Amino acid replacements in an antibody Fv designed against a KTSC domain-containing protein

The target is a KTSC domain-containing protein, with the sequence: MAIKSEKIKGKLIINEYDSSNLKYSEYDTTTQELVMEFKKGGKYSYSGVPLKEFTKMRMAESQGSYFSKNISKNYKYKKLS

The starting Fv, numbered sequentially along each chain, is: VH: QVQLVQSGAEVKKPGSSVKVSCKSSGGTFSRYTISWVRQAPGQGLDWMGGIIIKLGAAAYAQKFQGRVTISADIFSNTAYMELNSLTSEDTAVYFCARKDTESPFSPLDVWGQGTTVTVSS VL: QSALTQPPAVSGTPGQRVTISCSGSDSSKGLPNVNWYQQFPGTAPKLLIYSNNKRPSVVPDRFSGSKSGTSASLAISGLQSEDEAEYYCAAGAFLFGYEVFGGGTQLTVL

Structure prediction before any mutation:
């Protein structure tokens, strides 16, 4: 289990990760925007990530591996910082 | 004080569907997440899915994905679990249970009494 | 395969202390929050321990939990005949109420 914390703030699902790659995420359930912050730096917004995909990542044995294989390459993104 | 009361036992034929209700009394329904957990005869607990009431957002365990739909009606304080394409392997007791969505690390602290679903031809 | 492993059965006599173990399959990662549930035959599970070692006020203090790395333990001191039940460890209570349950341990009081 690689989830360090989770909480809900309005429409946002907010997670911290215990992972070699992922640090922090915010998922907006209404806009389907996933903001991902990485441990080595960088913060990216991924557009149109269905709730189903986000929940599959959250329930995966490795969130970092799932994200790399199924999300990072399949959705439009932009670098935020 | 808080109770989850489930609908009664059901006998179903293979290929049909079942919809189980879970009515909450006490507390503010929209604060909670309702999970569904099933237990086949002589077996352990198997998490099926859950719904975050205030978001209307549901998620499902992979083995049930595509066959289960979880929903809620905030006006009646009731959550529902519908399971389609039933087989004899779906014969089980189905429980609803709640989690305080707004408290981190809160457990499944209140459970419904269970609904027995028997699938036989 | 992040299964939780519990012994299928344990037994004890009244007044004894018994423990029920719960271990994760991934030794490289610690267990998240561990909850324990008690289930009597024909009834729903009941929350016994949450957040590794916290006890609801209605649960007697002879029930206690602990966690170390990839394993957790439920201890029952002063064992009583009414403690005969199935006990489940679970890791999570994450978003959507998701938990990974152990296989259960049948406690028999001799």
């Amino acid at each position: 289990m690689a989830i360090k914390s989770e909480k809900i703030k309005g429409k946002l699902i907010i997670n911290e990760y215990d992972s070699s790659n992922l640090k922090y995420s915010e998922y907006d359930t209404t806009t389907q925007e996933l903001v991902m912050e990485f441990k080595k730096g960088g913060k990216y917004s991924y557009s149109g990530v269905p709730l189903k995909e986000f929940t599959k990542m959250r329930m995966a044995e490795s969130q970092g591996s799932y994200f790399s294989k199924n999300i990072s390459k399949n959705y439009k993104y932009k670098k935020l910082s | 004080q808080v109770q989850l009361v489930q609908s009664g036992a059901e006998v179903k034929k293979p290929g049909s569907s079942v919809k189980v209700s879970c009515k909450s009394s006490g507390g503010t329904f929209s604060r909670y997440t309702i999970s569904w957990v099933r237990q086949a005869p002589g077996q352990g607990l198997d998490w099926m899915g859950g719904i975050i009431i205030k978001l209307g957002a549901a998620a499902y365990a992979q083995k049930f994905q595509g066959r289960v739909t979880i929903s809620a009606d905030i006006f009646s304080n009731t959550a529902y679990m519908e399971l389609n394409s039933l087989t004899s392997e779906d014969t089980a007791v189905y429980f609803c249970a709640r989690k305080d969505t707004e408290s981190p690390f809160s457990p499944l602290d209140v459970w419904g009494q269970g609904t027995t679903v028997t699938v036989s031809s | 395969q992040s299964a939780l492993t519990q012994p299928p059965a344990v037994s004890g006599t009244p007044g004894q202390r018994v423990t029920i173990s719960c271990s994760g399959s991934d030794s490289s990662k610690g267990l998240p929050n561990v909850n324990w549930y008690q289930q009597f035959p024909g009834t729903a599970p009941k929350l016994l321990i949450y957040s590794n070692n916290k006890r609801p006020s209605v649960v007697p203090d002879r029930f206690s939990g602990s966690k170390s790395g990839t394993s957790a333990s439920l201890a029952i001191s002063g064992l009583q005949s009414e403690d005969e039940a199935e006990y489940y460890c679970a890791a999570g209570a994450f978003l959507f109420g998701y938990e990974v349950f152990g296989g259960g341990t049948q406690l028999t009081v001799l």

All structures here are modeled, and every statement about binding is a prediction drawn from those models rather than a measurement.

Step 1. The first replacement is L to Y at position 55 of the heavy chain, in CDR-H2, where the leucine rests against target I8, K11 and I13. Predicted affinity is lower, and the starting design is retained. The variant cannot be placed reliably on the target, so its contacts are unknown. A rigid, polar-tipped ring may fit this largely aliphatic patch less well than leucine.

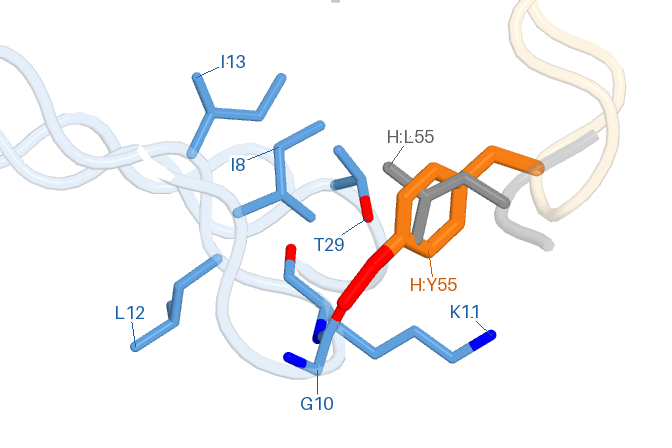
Heavy-chain L to Y at position 55, with the old side chain in gray, the new one in orange, and target residues including I8, K11 and I13 in blue. Only one of the repeated predictions is pictured each time, with dashes for its possible hydrogen bonds; only those that persist from model to model count as bonds in the text.

Step 2. Heavy-chain A59, in CDR-H2, lies against T55 in a helix of the target. The replacement of A to K at position 59 is predicted to weaken binding relative to the starting design, and alanine stays. No dependable binding geometry emerges for the variant. The likely difficulty is fitting a long, charged side chain into a space that suits a methyl group.

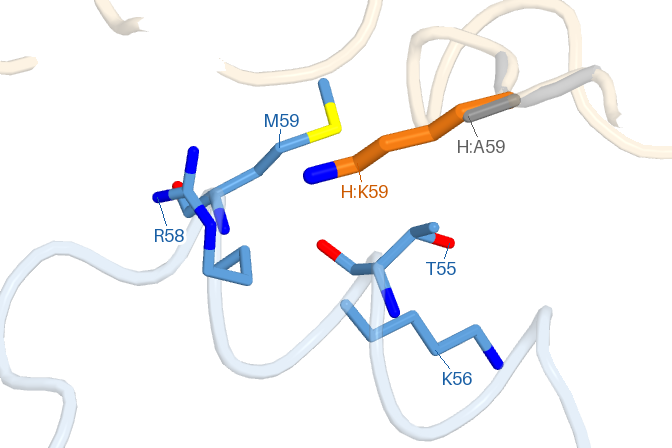
Heavy-chain A to K at position 59, with the variant overlaid on the earlier design's pose beside target T55, K56, R58 and M59.

Step 3. In CDR-L3, the replacement is V to L at position 100, where the light-chain valine has no consistent contact with the target. Computed binding goes up, and this becomes the best design so far. The leucine makes no lasting contact either, and light-chain P32 loses its packing against target M1. These contacts do not explain the gain, which may arise from packing within the antibody.

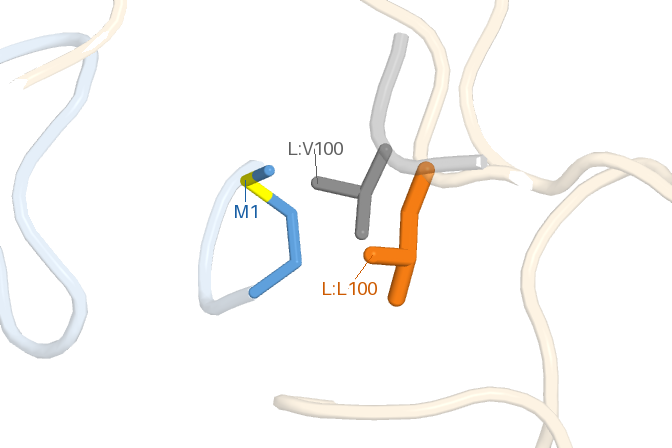
Light-chain V to L at position 100, shown with target M1.

Step 4. Heavy-chain F105, in CDR-H3, only grazes target K4 and S5, and the replacement of F to Y at position 105 adds a hydroxyl to its ring. Predicted affinity is much higher than for the best design so far, and the tyrosine is carried forward with light-chain L100. It holds no persistent contact with the target, while heavy-chain I52 loses a contact with target I8. The hydroxyl might favor a useful loop conformation, but the contacts leave this large effect unexplained.

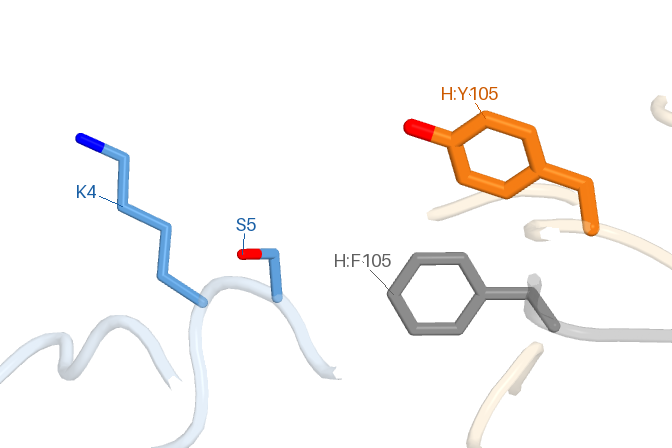
Heavy-chain F to Y at position 105, shown with target K4 and S5.

Step 5. The next replacement is G to I at position 56 of the heavy chain, where the CDR-H2 glycine makes marginal contact with target L51. Computed binding goes down sharply, so glycine is kept. The placement of the variant is too uncertain to assign contacts. One possibility is that a beta-branched residue is poorly suited to the backbone shape at this point in the loop.

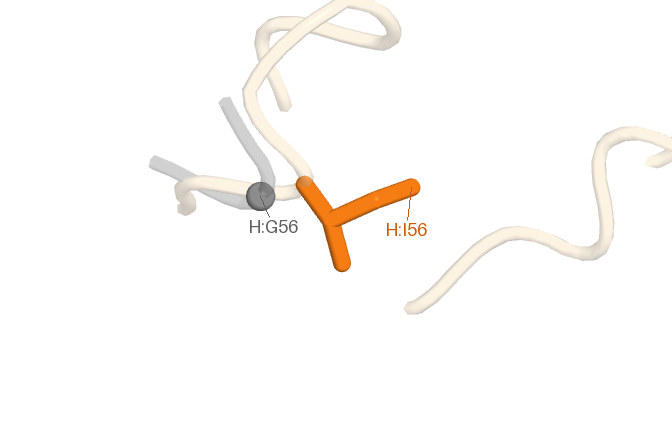
Heavy-chain G to I at position 56, with no target residue near enough to be drawn.

Step 6. The same heavy-chain glycine, at the edge of target L51, undergoes the replacement G to D at position 56. This is predicted to impair binding severely, and the best design so far stands. The aspartate finds no stable partner on the target, and the Fv shifts its pose. Heavy-chain I52 now meets target I8, and light-chain L95 exchanges its contact with target K7 for one with R58. A short carboxylate with nothing to pair with may disturb the loop and, through it, the wider interface.

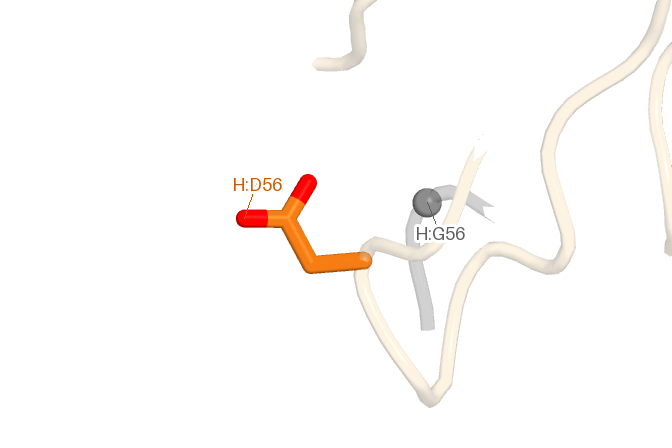
Heavy-chain G to D at position 56, with no target residue within drawing range.

Step 7. Light-chain L95, in CDR-L3, forms a backbone hydrogen bond to target E6 and lies along the strand residues E6, K7 and I8. With L to Y at position 95, predicted affinity is much lower, and leucine remains. The model gives no trustworthy arrangement of the complex. A plausible reading is that the larger ring crowds the strand and prevents the close approach that the hydrogen bond requires.

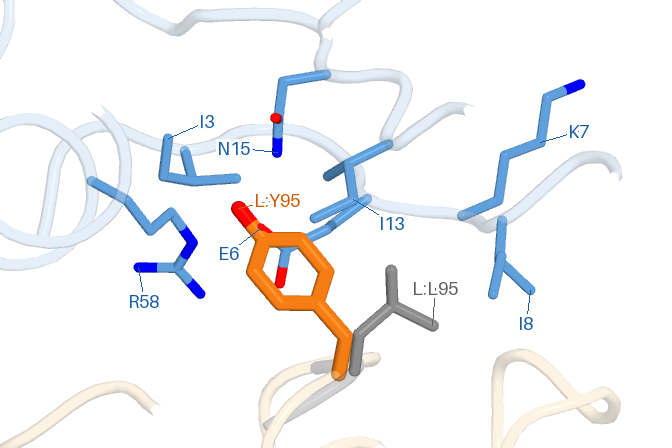
Light-chain L to Y at position 95, with the variant overlaid on the earlier design's pose among target residues including E6, K7, I8 and I13.

Step 8. The replacement of L to F at position 55 puts a purely hydrophobic ring where the heavy-chain leucine meets target I8, K11 and I13. It is predicted to weaken binding greatly and is not adopted. As with tyrosine in step 1, the variant has no well-defined position on the target. Since both aromatic residues fare worse than leucine, the ring's size and flat shape are more likely to be responsible than the tyrosine hydroxyl.

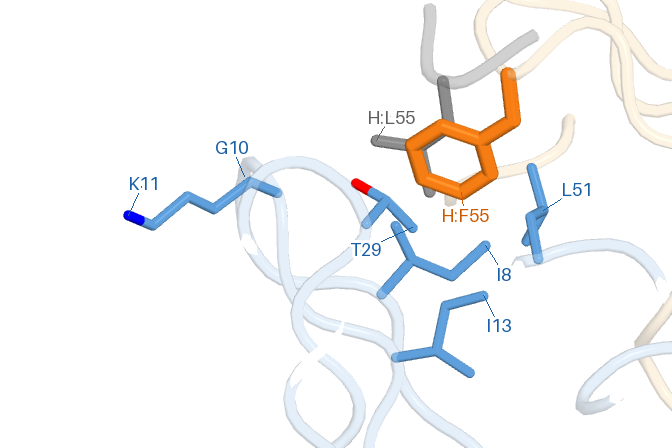
Heavy-chain L to F at position 55, shown with target residues including I8, K11, I13 and L51.

Step 9. Light-chain F94, in CDR-L3, leans on target E6, and the replacement of F to G at position 94 removes its side chain entirely. The change is predicted to improve binding, and it joins light-chain L100 and heavy-chain Y105 in the best design so far. The glycine only brushes target E6 and R58. The ring may have been a poor neighbor for these charged residues, or glycine may let the loop settle more easily around light-chain L95.

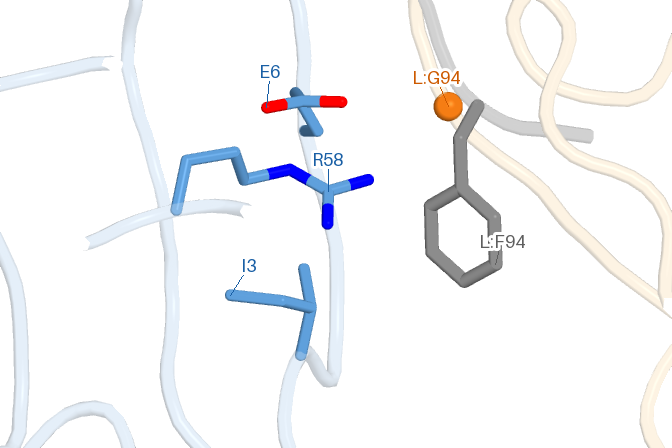
Light-chain F to G at position 94, shown with target I3, E6 and R58.

Step 10. In CDR-H2, the replacement is K to W at position 54, where the heavy-chain lysine sits against target I8. Computed binding goes down by a wide margin, and lysine is retained. The tryptophan touches target I8, G10 and K11, but heavy-chain T101 no longer reaches I8. The bulky indole may gain its footprint at the expense of neighboring packing, so touching more of the target need not mean a better fit.

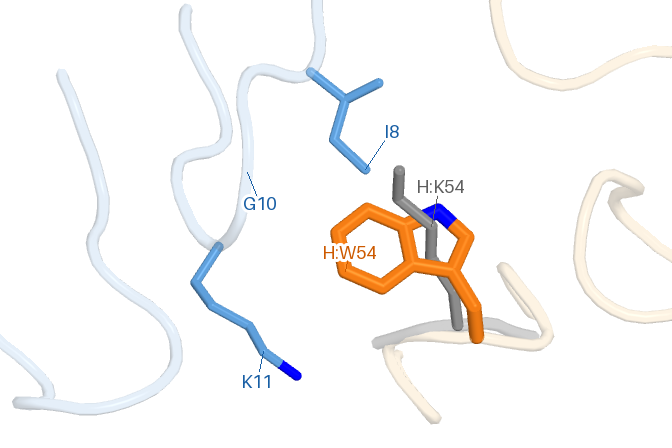
Heavy-chain K to W at position 54, shown with target I8, G10 and K11.

Step 11. Heavy-chain G56 still skims target L51, and the replacement here is G to R at position 56. Predicted affinity is essentially unchanged, so the best design so far keeps its glycine. Arginine has the same glancing contact with L51, and heavy-chain E102 gains a contact with target I8. Size alone therefore seems unlikely to explain steps 5 and 6. A flexible side chain may be accommodated where isoleucine and aspartate, which branch close to the backbone, are not, although those variants also lacked light-chain G94.

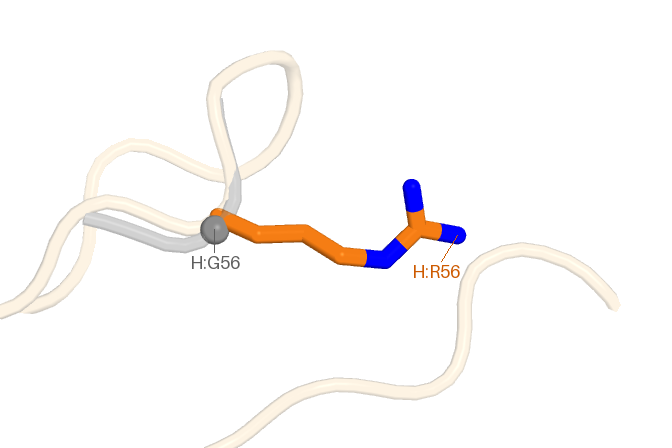
Heavy-chain G to R at position 56, with no target residue close enough to appear.

Step 12. The heavy-chain replacement of A to K at position 59 is made again, now in a design where the alanine contacts both target T55 and M59. It is expected to hurt binding badly, and alanine stays. Once more the variant cannot be positioned with confidence. An unfavorable result in both backgrounds suggests that there is little room against this helix, and the positive charges of nearby target K56 and R58 may also repel lysine.

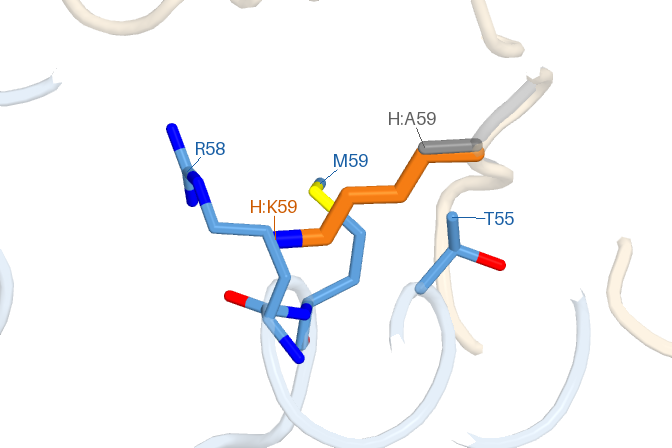
Heavy-chain A to K at position 59, with the variant superimposed on the earlier design's pose next to target T55, R58 and M59.

Step 13. Light-chain G94 makes only faint contact with target E6 and R58. After the replacement of G to K at position 94, predicted affinity is far lower, and glycine is kept. The lysine forms a backbone hydrogen bond to target E6, and heavy-chain I52 gains a contact with target I8. However, heavy-chain K54 and T101 both lose I8, and light-chain L95 loses target K7. The new bond apparently does not compensate for the rearranged packing along the strand.

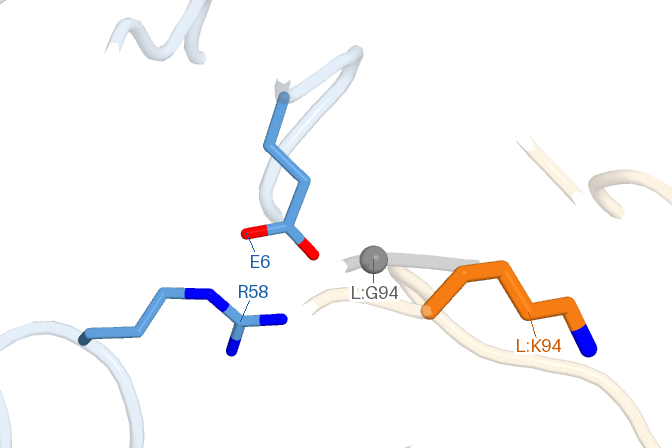
Light-chain G to K at position 94, shown with target E6 and R58.

Step 14. The light-chain replacement is L to I at position 95, where leucine has its backbone hydrogen bond to target E6 and nestles against E6, K7, I8 and I13. Computed binding stays about level, and the best design so far retains leucine. Isoleucine preserves the bond and all of those contacts, while heavy-chain I52 picks up target I8. Taken with step 7, this suggests that the site accepts an aliphatic side chain of this size with either branching pattern.

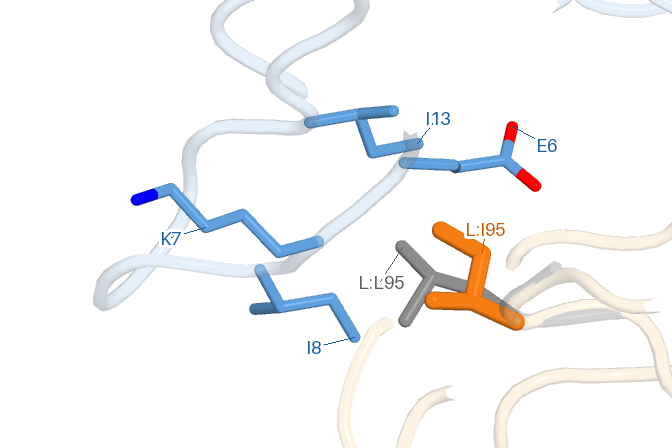
Light-chain L to I at position 95, shown with target E6, K7, I8 and I13.

Step 15. Heavy-chain T101, in CDR-H3, abuts target I8, and T to V at position 101 exchanges its hydroxyl for a methyl group. The replacement is predicted to make little difference to binding and is not carried forward. Valine keeps the contact with I8. Elsewhere, heavy-chain Q62 gains a hydrogen bond to the backbone of target M59, and light-chain L95 loses target I13. The similar shapes of threonine and valine probably matter more here than their different polarity.

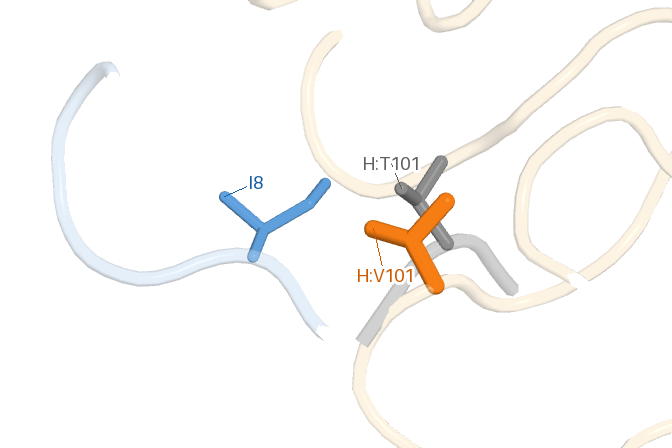
Heavy-chain T to V at position 101, shown with target I8.

Step 16. At the same heavy-chain threonine beside target I8, the replacement is T to W at position 101. This is predicted to impair binding strongly, and threonine remains. The tryptophan has no sustained contact with the target, heavy-chain K54 loses target I8, and light-chain L95 loses target I13. The indole is probably too large for the space that threonine or valine fills, and it may loosen the surrounding interface.

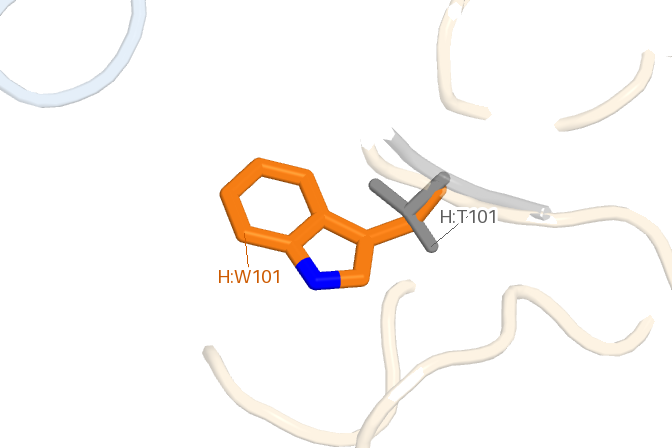
Heavy-chain T to W at position 101, with the earlier binder overlaid on the new pose and no target residue near enough to be drawn.

The best design overall is the one from step 9, combining light-chain V to L at position 100, heavy-chain F to Y at position 105 and light-chain F to G at position 94. Its predicted affinity is much higher than that of the starting Fv, and its interface is modeled with confidence. Its sequence is: VH: QVQLVQSGAEVKKPGSSVKVSCKSSGGTFSRYTISWVRQAPGQGLDWMGGIIIKLGAAAYAQKFQGRVTISADIFSNTAYMELNSLTSEDTAVYFCARKDTESPYSPLDVWGQGTTVTVSS VL: QSALTQPPAVSGTPGQRVTISCSGSDSSKGLPNVNWYQQFPGTAPKLLIYSNNKRPSVVPDRFSGSKSGTSASLAISGLQSEDEAEYYCAAGAGLFGYELFGGGTQLTVL

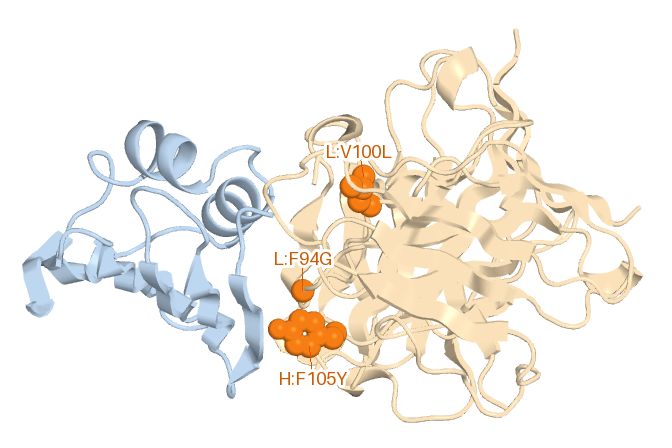
The whole final complex, with the target in pale blue, the binder in pale orange and the side chains that differ from the start as orange spheres.

The predictions favor a binder that covers the target's strand residues E6, K7, I8 and I13 with nonaromatic side chains of moderate size. Light-chain position 95 suits leucine or isoleucine, with a backbone hydrogen bond to target E6. Around target I8, the models favor heavy-chain L55, K54 and either threonine or valine at position 101. Every aromatic replacement tried at these positions lowers predicted affinity.

On the target's helical face, heavy-chain A57 meets L51, heavy-chain A58 forms a backbone hydrogen bond to T55, and heavy-chain A59 fits against T55 and M59, where a small side chain is preferred to lysine. Heavy-chain W47 and Q65 contact target M59 and K56, respectively, light-chain F96 spans target E6, T55 and R58, and light-chain Y98 meets target M1, though these binder residues are not varied.

The predicted gains come from outside this core, with glycine at light-chain position 94, leucine at light-chain position 100 and tyrosine at heavy-chain position 105. The models favor keeping these along with the central packing, and avoiding lysine at light-chain position 94 and isoleucine or aspartate at heavy-chain position 56.